Engineer: The target is the head-to-tail connector complex protein: MRITWVIEDHGSDEATAETADGAAEALAAGVRQAYRDYDTATVAHVMLNVVAPLRMQLVTDGRFEVERGRTWEARIGGIFVTLSPN

The starting minibinder is: DELYEKVKKAFRELLNEDVNREELREFMKKLKEYIKEIIKDRVKNEEIRELMENILEQVKELFKEKDKDSAKKKLIFLYISVIEILQIIMEEEQ

Computed backbone of the complex, before any changes:
């Protein structure tokens, strides 16, 4: 499966993974990389209040949709995520 | 960090199995004490400490949850939150 994320005012990136859990980890790593020059408190808020909710939806609703050959997407806090079948 | 890997493994085992309420209760008690210890010993940033306190509230809410499906969703979210905050704490220590 393929995951794409767009961070408002910062850019976009993508990764491939075999599982929704792997895609969720790639999202987290990608967002951390995008915020690498920010202070720890800002990174912590993004990861816990934006990325964690996105990861939870990704491994539940996103997995369900992709296992059925459909594209899934969500947006929280300026981060837009798309999960698609390979 | 050996504690990070131990926590990650324990959550994955719990999430992959049909765990009885006694096993879940014992795991959540251990996790609560672990989080309190980290707050005391390893967290200096006040905003990170507040986020850790919010995670403790998630643990408390999971204890109260009687619906099996809702409890599993809360457990998944708790896992993700713990993993994310532990990574931030480990990076700040370096």
């Amino acid at each position: 499966m393929r995951i794409t994320w767009v961070i408002e005012d910062h850019g976009s990136d993508e990764a491939t993974a075999e599982t929704a859990d792997g895609a969720a980890e790639a999202l987290a790593a990608g967002v951390r990389q995008a915020y690498r020059d920010y202070d720890t408190a800002t990174v912590a808020h993004v990861m816990l209040n934006v990325v964690a909710p996105l990861r939870m939806q990704l491994v539940t609703d996103g997995r369900f949709e992709v296992e059925r050959g459909r594209t899934w997407e969500a947006r929280i806090g300026g981060i837009f995520v798309t999960l698609s079948p390979n | 960090d050996e504690l990070y890997e131990k926590v990650k493994k324990a959550f994955r085992e719990l999430l992959n199995e049909d765990v009885n309420r006694e096993e879940l209760r014992e795991f959540m008690k251990k996790l609560k004490e672990y989080i309190k210890e980290i707050i005391k010993d390893r967290v200096k940033n006040e905003e990170i400490r507040e986020l850790m306190e919010n995670i403790l509230e998630q643990v408390k809410e999971l204890f109260k949850e009687k619906d099996k499906d809702s409890a599993k969703k809360k457990l998944i979210f708790l896992y993700i939150s713990v993993i994310e905050i532990l990574q931030i704490i480990m990076e700040e220590e370096q």

Analyst: All structures here are modelled, so every effect on binding is a prediction, not a measurement.

Engineer: Binder I88, in helix 4, rests against target A44 and M47. Is it true that I88->V leaves binding unaffected?

Analyst: Yes, predicted binding is essentially unaffected. The shorter valine keeps A44 but loses M47, suggesting that contact is dispensable. The starting design remains the parent, the best so far, on which each step builds.

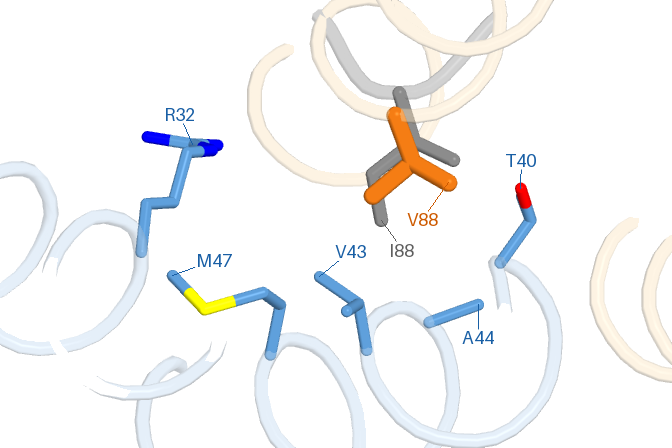
I88->V, with the old side chain gray, the new one orange, and target residues, including A44 and M47, blue. These views use one predicted model apiece and draw its polar contacts as dashes; a bond that most other predictions lack is treated as absent in the text.

Engineer: Binder F63, in helix 3, has no stable contact with the target. What's F63->I likely to do to binding?

Analyst: Likely enhance it, so I63 joins the parent. Isoleucine makes no lasting contact either, so the contacts don't explain the gain.

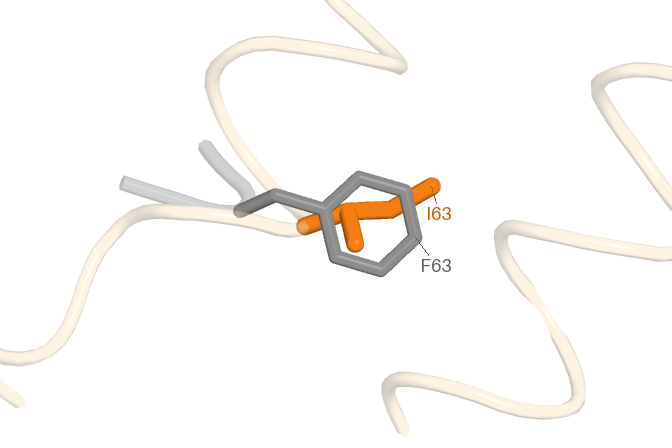
F63->I, with no target residue close enough to draw.

Engineer: In this parent, binder I88 still touches target A44 and M47. Is I88->V predicted to be an improvement here?

Analyst: No, roughly equal. Valine again gives up M47 at little apparent cost. The parent keeps I88.

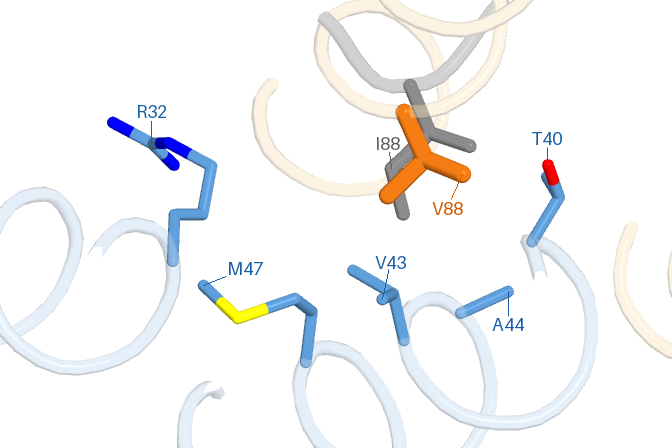
I88->V beside target T40, A44 and M47.

Engineer: Binder R12, in helix 1, holds no consistent target contact in this parent. Which way does binding move with R12->K?

Analyst: It is predicted to stay flat. Lysine keeps the positive charge and only grazes target E25, probably altering little. R12 stays.

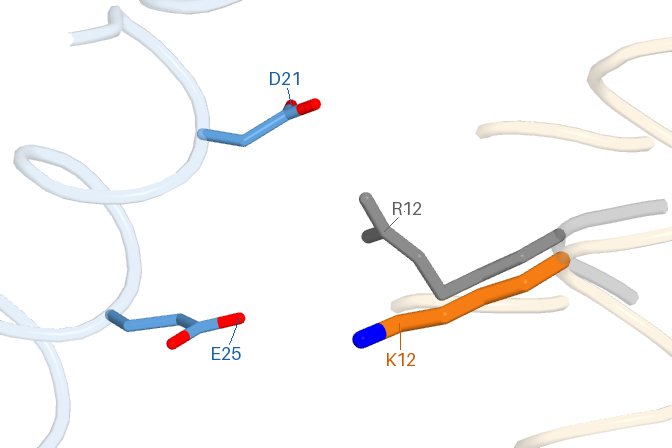
R12->K near target D21 and E25.

Engineer: In binder helix 4, K73 touches target M56, and I88 touches A44 and M47. Would you expect K73->Y with I88->W to destabilise the complex?

Analyst: Yes, the predicted loss is large, and neither is kept. Y73 still meets M56, while W88 spreads over target T40, A41, A44 and L48. Binder L51 loses target A44, and binder Q87 loses its hydrogen bond to target R32. The bulky tryptophan may displace its neighbours, but this step doesn't separate the changes.

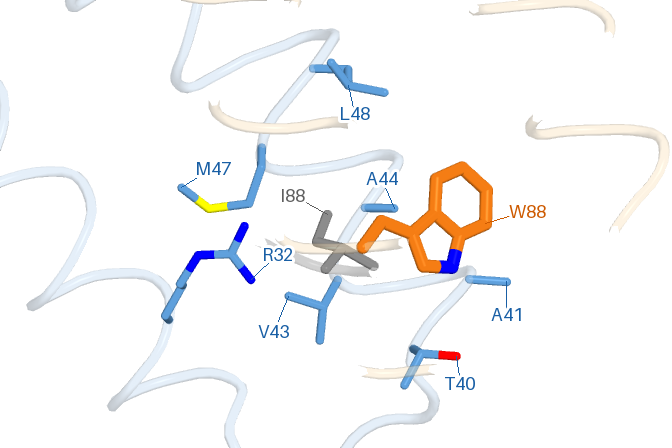
I88->W among target T40, A41, A44 and L48.

Engineer: Also in helix 4, binder F77 covers target A52, P53 and M56. Binder E84 forms salt bridges with target R32 and R55, makes a backbone hydrogen bond with R32, and touches M47. Would F77->K with E84->V leave binding unaffected?

Analyst: No, predicted binding drops sharply, and the parent stands. The binder has no reliable placement, so new contacts can't be read. Losing either the aromatic packing or the charge pairing could be responsible.

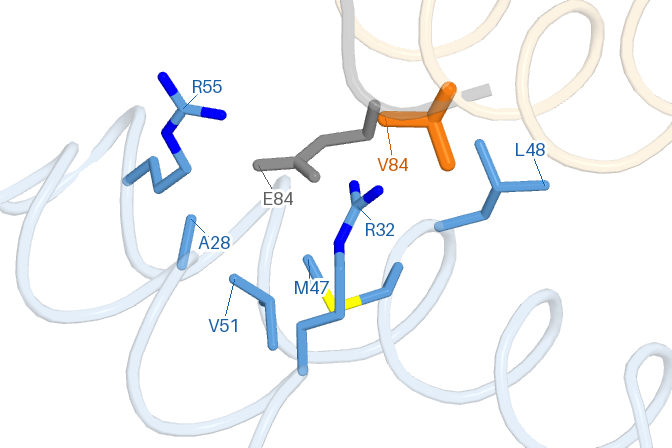
E84->V near target R32, M47 and R55.

Engineer: Binder I85, in helix 4, sits against target L48. What's I85->P likely to do to binding?

Analyst: Likely diminish it greatly, so I85 stays. No dependable bound arrangement emerges. Proline lacks the backbone hydrogen bond donor a helix needs and probably distorts helix 4.

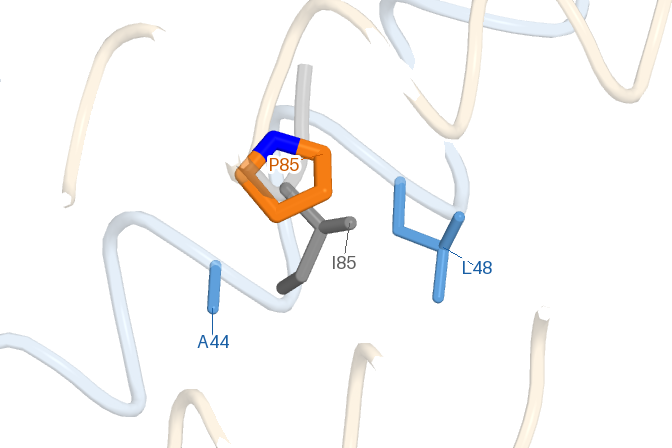
I85->P beside target A44 and L48.

Engineer: Binder Q87, in helix 4, leans on target R32 and hydrogen bonds to it. Is Q87->E predicted to improve on the parent?

Analyst: No, they are about level, and Q87 remains. Glutamate forms a salt bridge with R32, but the cost of drawing a charge out of water may offset the attraction.

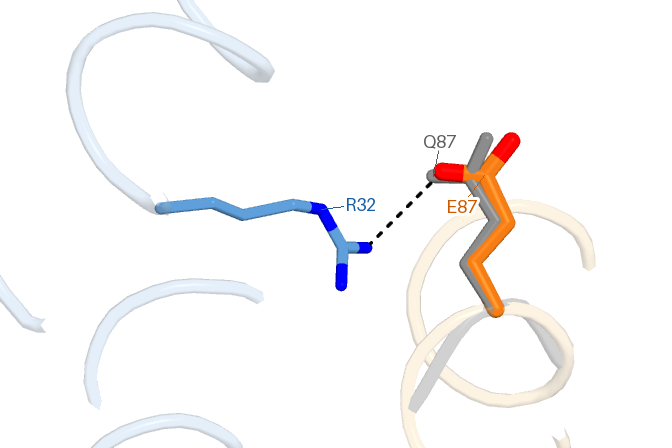
Q87->E beside target R32.

Engineer: Binder I48, in helix 3, lies against target T40. Which direction does binding move with I48->T?

Analyst: Steeply downward in the prediction, so I48 stays. Threonine has no stable target contact. It is probably too small and polar to replace isoleucine's packing.

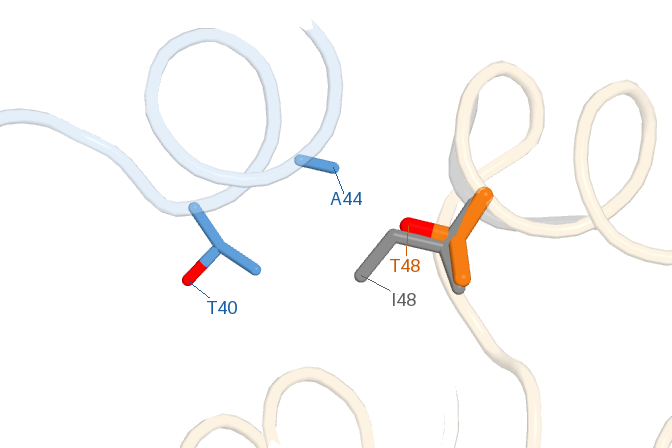
I48->T near target T40 and A44.

Engineer: Back at binder I85, which meets target L48, would you expect I85->Q to destabilise the complex?

Analyst: Yes, likely severely, and the change is dropped. Glutamine still touches L48 and adds a hydrogen bond to the backbone of target A44. That bond apparently can't pay for placing a polar amide in a hydrophobic patch.

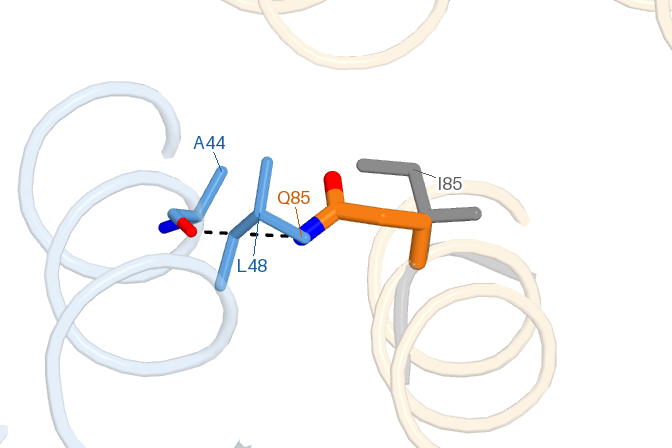
I85->Q beside target A44 and L48.

Engineer: Binder R12 has no regular target partner, while E84 pairs with target R32 and R55 and touches M47. Is it true that R12->Y with E84->R leaves binding unaffected?

Analyst: No, computed binding falls a long way, and neither is kept. The binder's position becomes uncertain. Arginine at 84 would plausibly repel the target arginines, though Y12 may contribute.

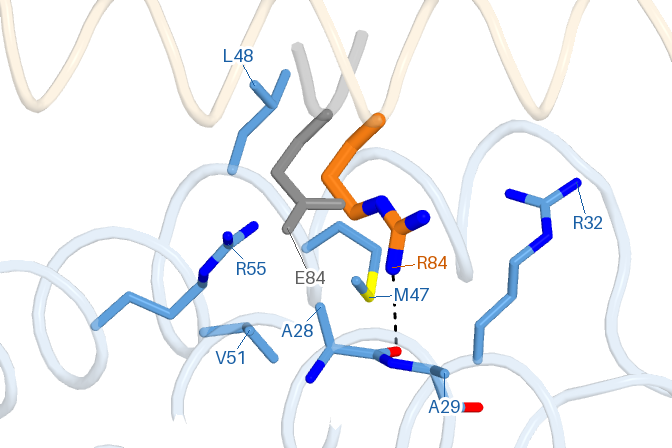
E84->R near target R32, M47 and R55.

Engineer: Binder E47, in helix 3, touches target A41, and I88 meets target A44 and M47. What's E47->T with I88->V likely to do to binding?

Analyst: Likely strengthen it, and both enter the parent. T47 keeps A41, and V88 here reaches both A44 and M47. Valine alone is neutral, which points to T47 or the combination, but the unchanged contacts don't reveal why.

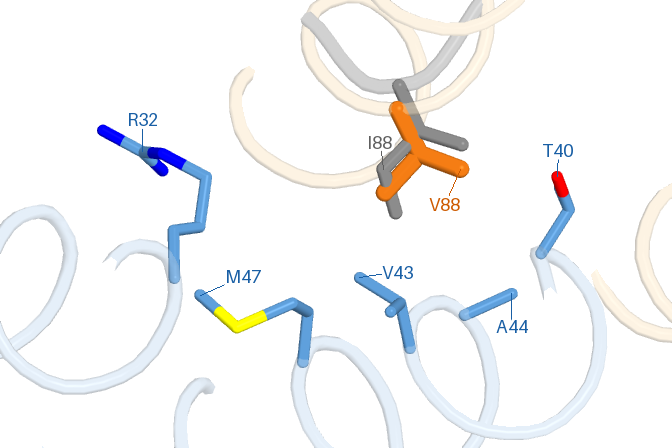
I88->V near target T40, A44 and M47.

Engineer: Binder F77 covers target A52, P53 and M56, and I85 meets target L48. Is F77->K with I85->L predicted to be an improvement?

Analyst: No, a large setback, so the parent stands. The binder can't be placed with confidence. Both pairings containing K77 fare badly, suggesting that charge suits this nonpolar patch poorly, though neither isolates it.

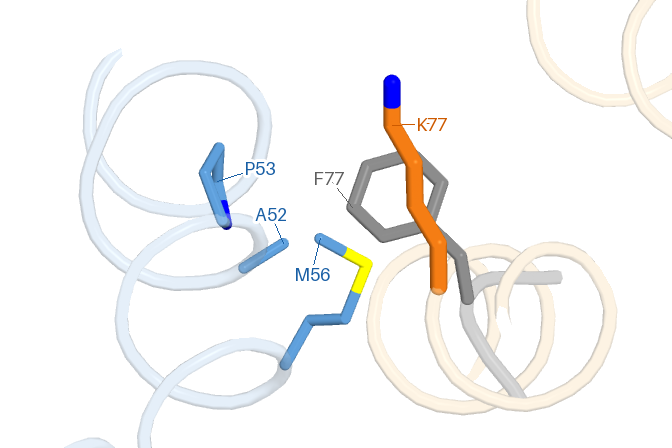
F77->K beside target A52, P53 and M56.

Engineer: Binder K8, in helix 1, just brushes target E25. Which way does binding move with K8->R?

Analyst: Nowhere, according to the prediction, and K8 stays. Arginine offers the same charge and the same faint contact, which probably explains the tie.

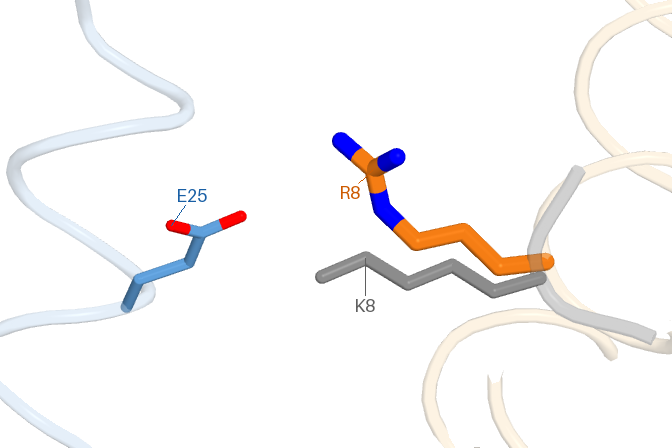
K8->R near target E25.

Engineer: Binder L51, in helix 3, contacts target A44 and L48, and E92, in helix 4, contacts target T40. Would you expect L51->F with E92->L to destabilise the complex?

Analyst: Yes, it is likely much less stable, and both are discarded. F51 retains only L48, while L92 still meets T40. Binder F77 and E84 gain packing, but binder T47, I48 and K73 lose their target contacts. The larger ring may tilt the binder, although either change could be at fault.

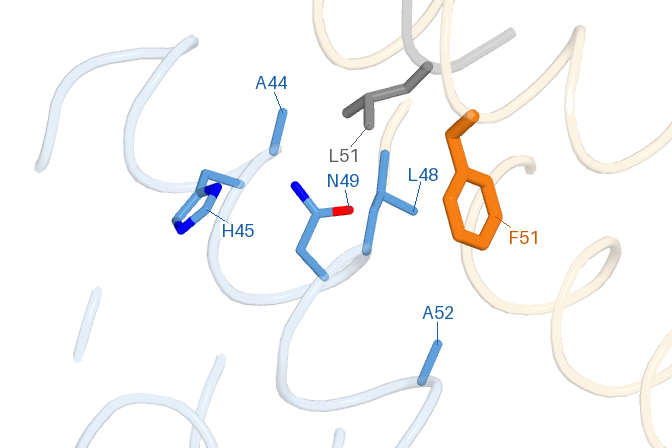
L51->F near target A44, H45 and L48.

Engineer: Binder I80, in helix 4, nestles among target A52, R55 and M56. Would I80->V leave binding unaffected?

Analyst: No, predicted binding drops, so I80 stays. Valine keeps A52 and R55, but both it and binder K73 lose M56. A new salt bridge from binder R12 to target D21 doesn't compensate. Isoleucine's extra reach seems to matter here.

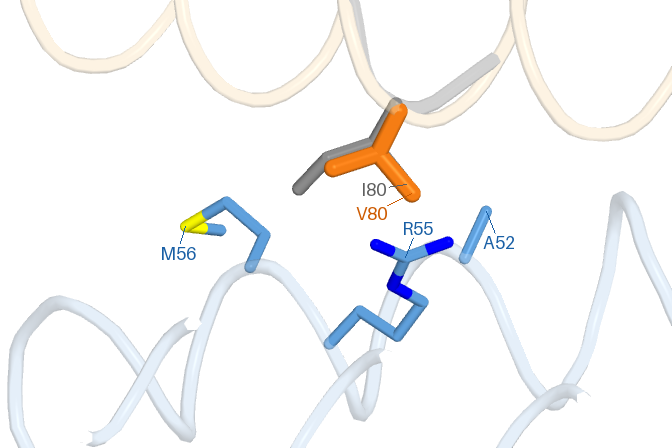
I80->V among target A52, R55 and M56.

Engineer: Binder F11, in helix 1, makes no persistent target contact. What's F11->Y likely to do to binding?

Analyst: Likely enhance it, and Y11 joins the parent. Tyrosine rests against target D21 and hydrogen bonds to it. Binder K8 gains a salt bridge with target E25, and binder L15 meets target D21 and V59, while binder L51 loses target A44 and V88 loses M47. The added hydroxyl probably anchors helix 1.

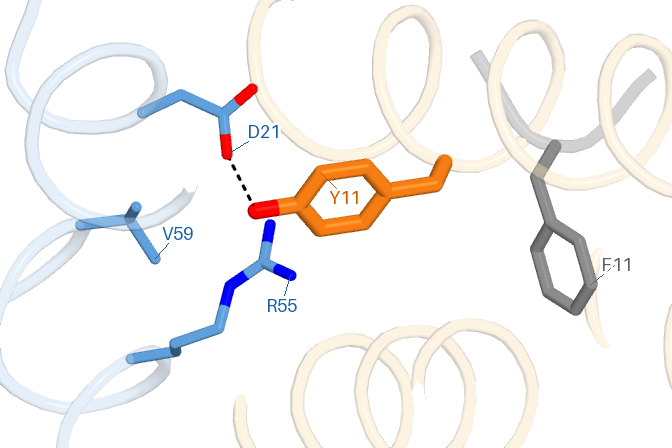
F11->Y near target D21, R55 and V59.

Engineer: Binder K40, in helix 2, has no stable partner on the target. Is K40->E predicted to beat the parent?

Analyst: No, roughly equal, so K40 remains. Glutamate finds no partner either, which may be why reversing the charge is tolerated. Binder Q87 loses its hydrogen bond to target R32 without evident cost.

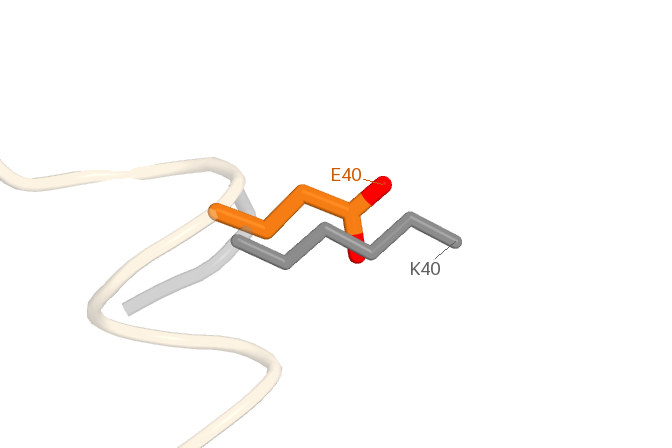
K40->E, with no target residue close enough to draw.

Engineer: Binder E92 now touches target T40 and hydrogen bonds to it. Which direction does binding move with E92->D?

Analyst: Modelled binding stays flat, and E92 is retained. Aspartate preserves both interactions, so the shorter acid apparently suffices.

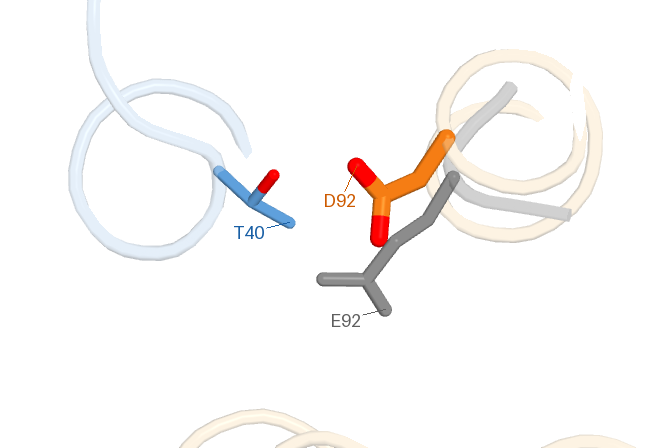
E92->D beside target T40.

Engineer: Which design is best overall?

Analyst: The one carrying F11->Y, E47->T, F63->I and I88->V. It is predicted to bind far better than the start, with a confidently modelled interface: DELYEKVKKAYRELLNEDVNREELREFMKKLKEYIKEIIKDRVKNETIRELMENILEQVKELIKEKDKDSAKKKLIFLYISVIEILQVIMEEEQ

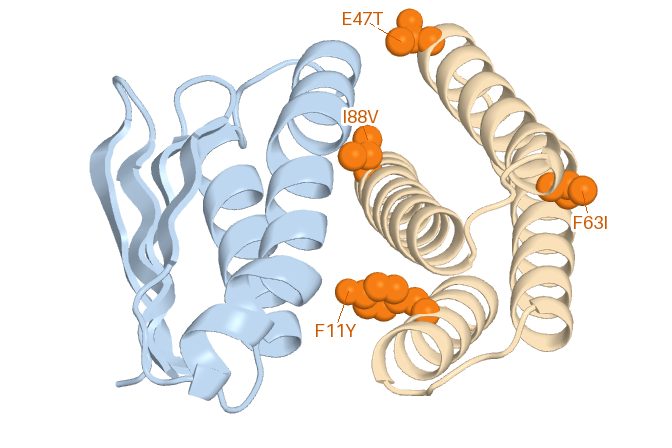
The final complex, with the target pale blue, the binder pale orange, and side chains that differ from the start as orange spheres.

Engineer: What does this target want from a binder?

Analyst: The predictions favor a closely fitted hydrophobic face, with binder I48 on target T40, I80 on target A52, R55 and M56, and I85 on target A44 and L48. They also favor an aromatic at binder 77, leucine at 51, and an acid at 84 facing target R32 and R55, though that evidence comes from paired changes.

At the edge, they favor tyrosine at binder 11, bonded to target D21. Binder I63, and T47 alongside V88, help for unclear reasons. Similar side chains are interchangeable at binder 8, 12, 87 and 92, and 88 accepts isoleucine or valine.

They disfavor shortening binder 80, threonine at 48, and glutamine or proline at 85. Less certainly, they argue against lysine at 77, losing the acid at 84, and bulky rings at 51 or 88.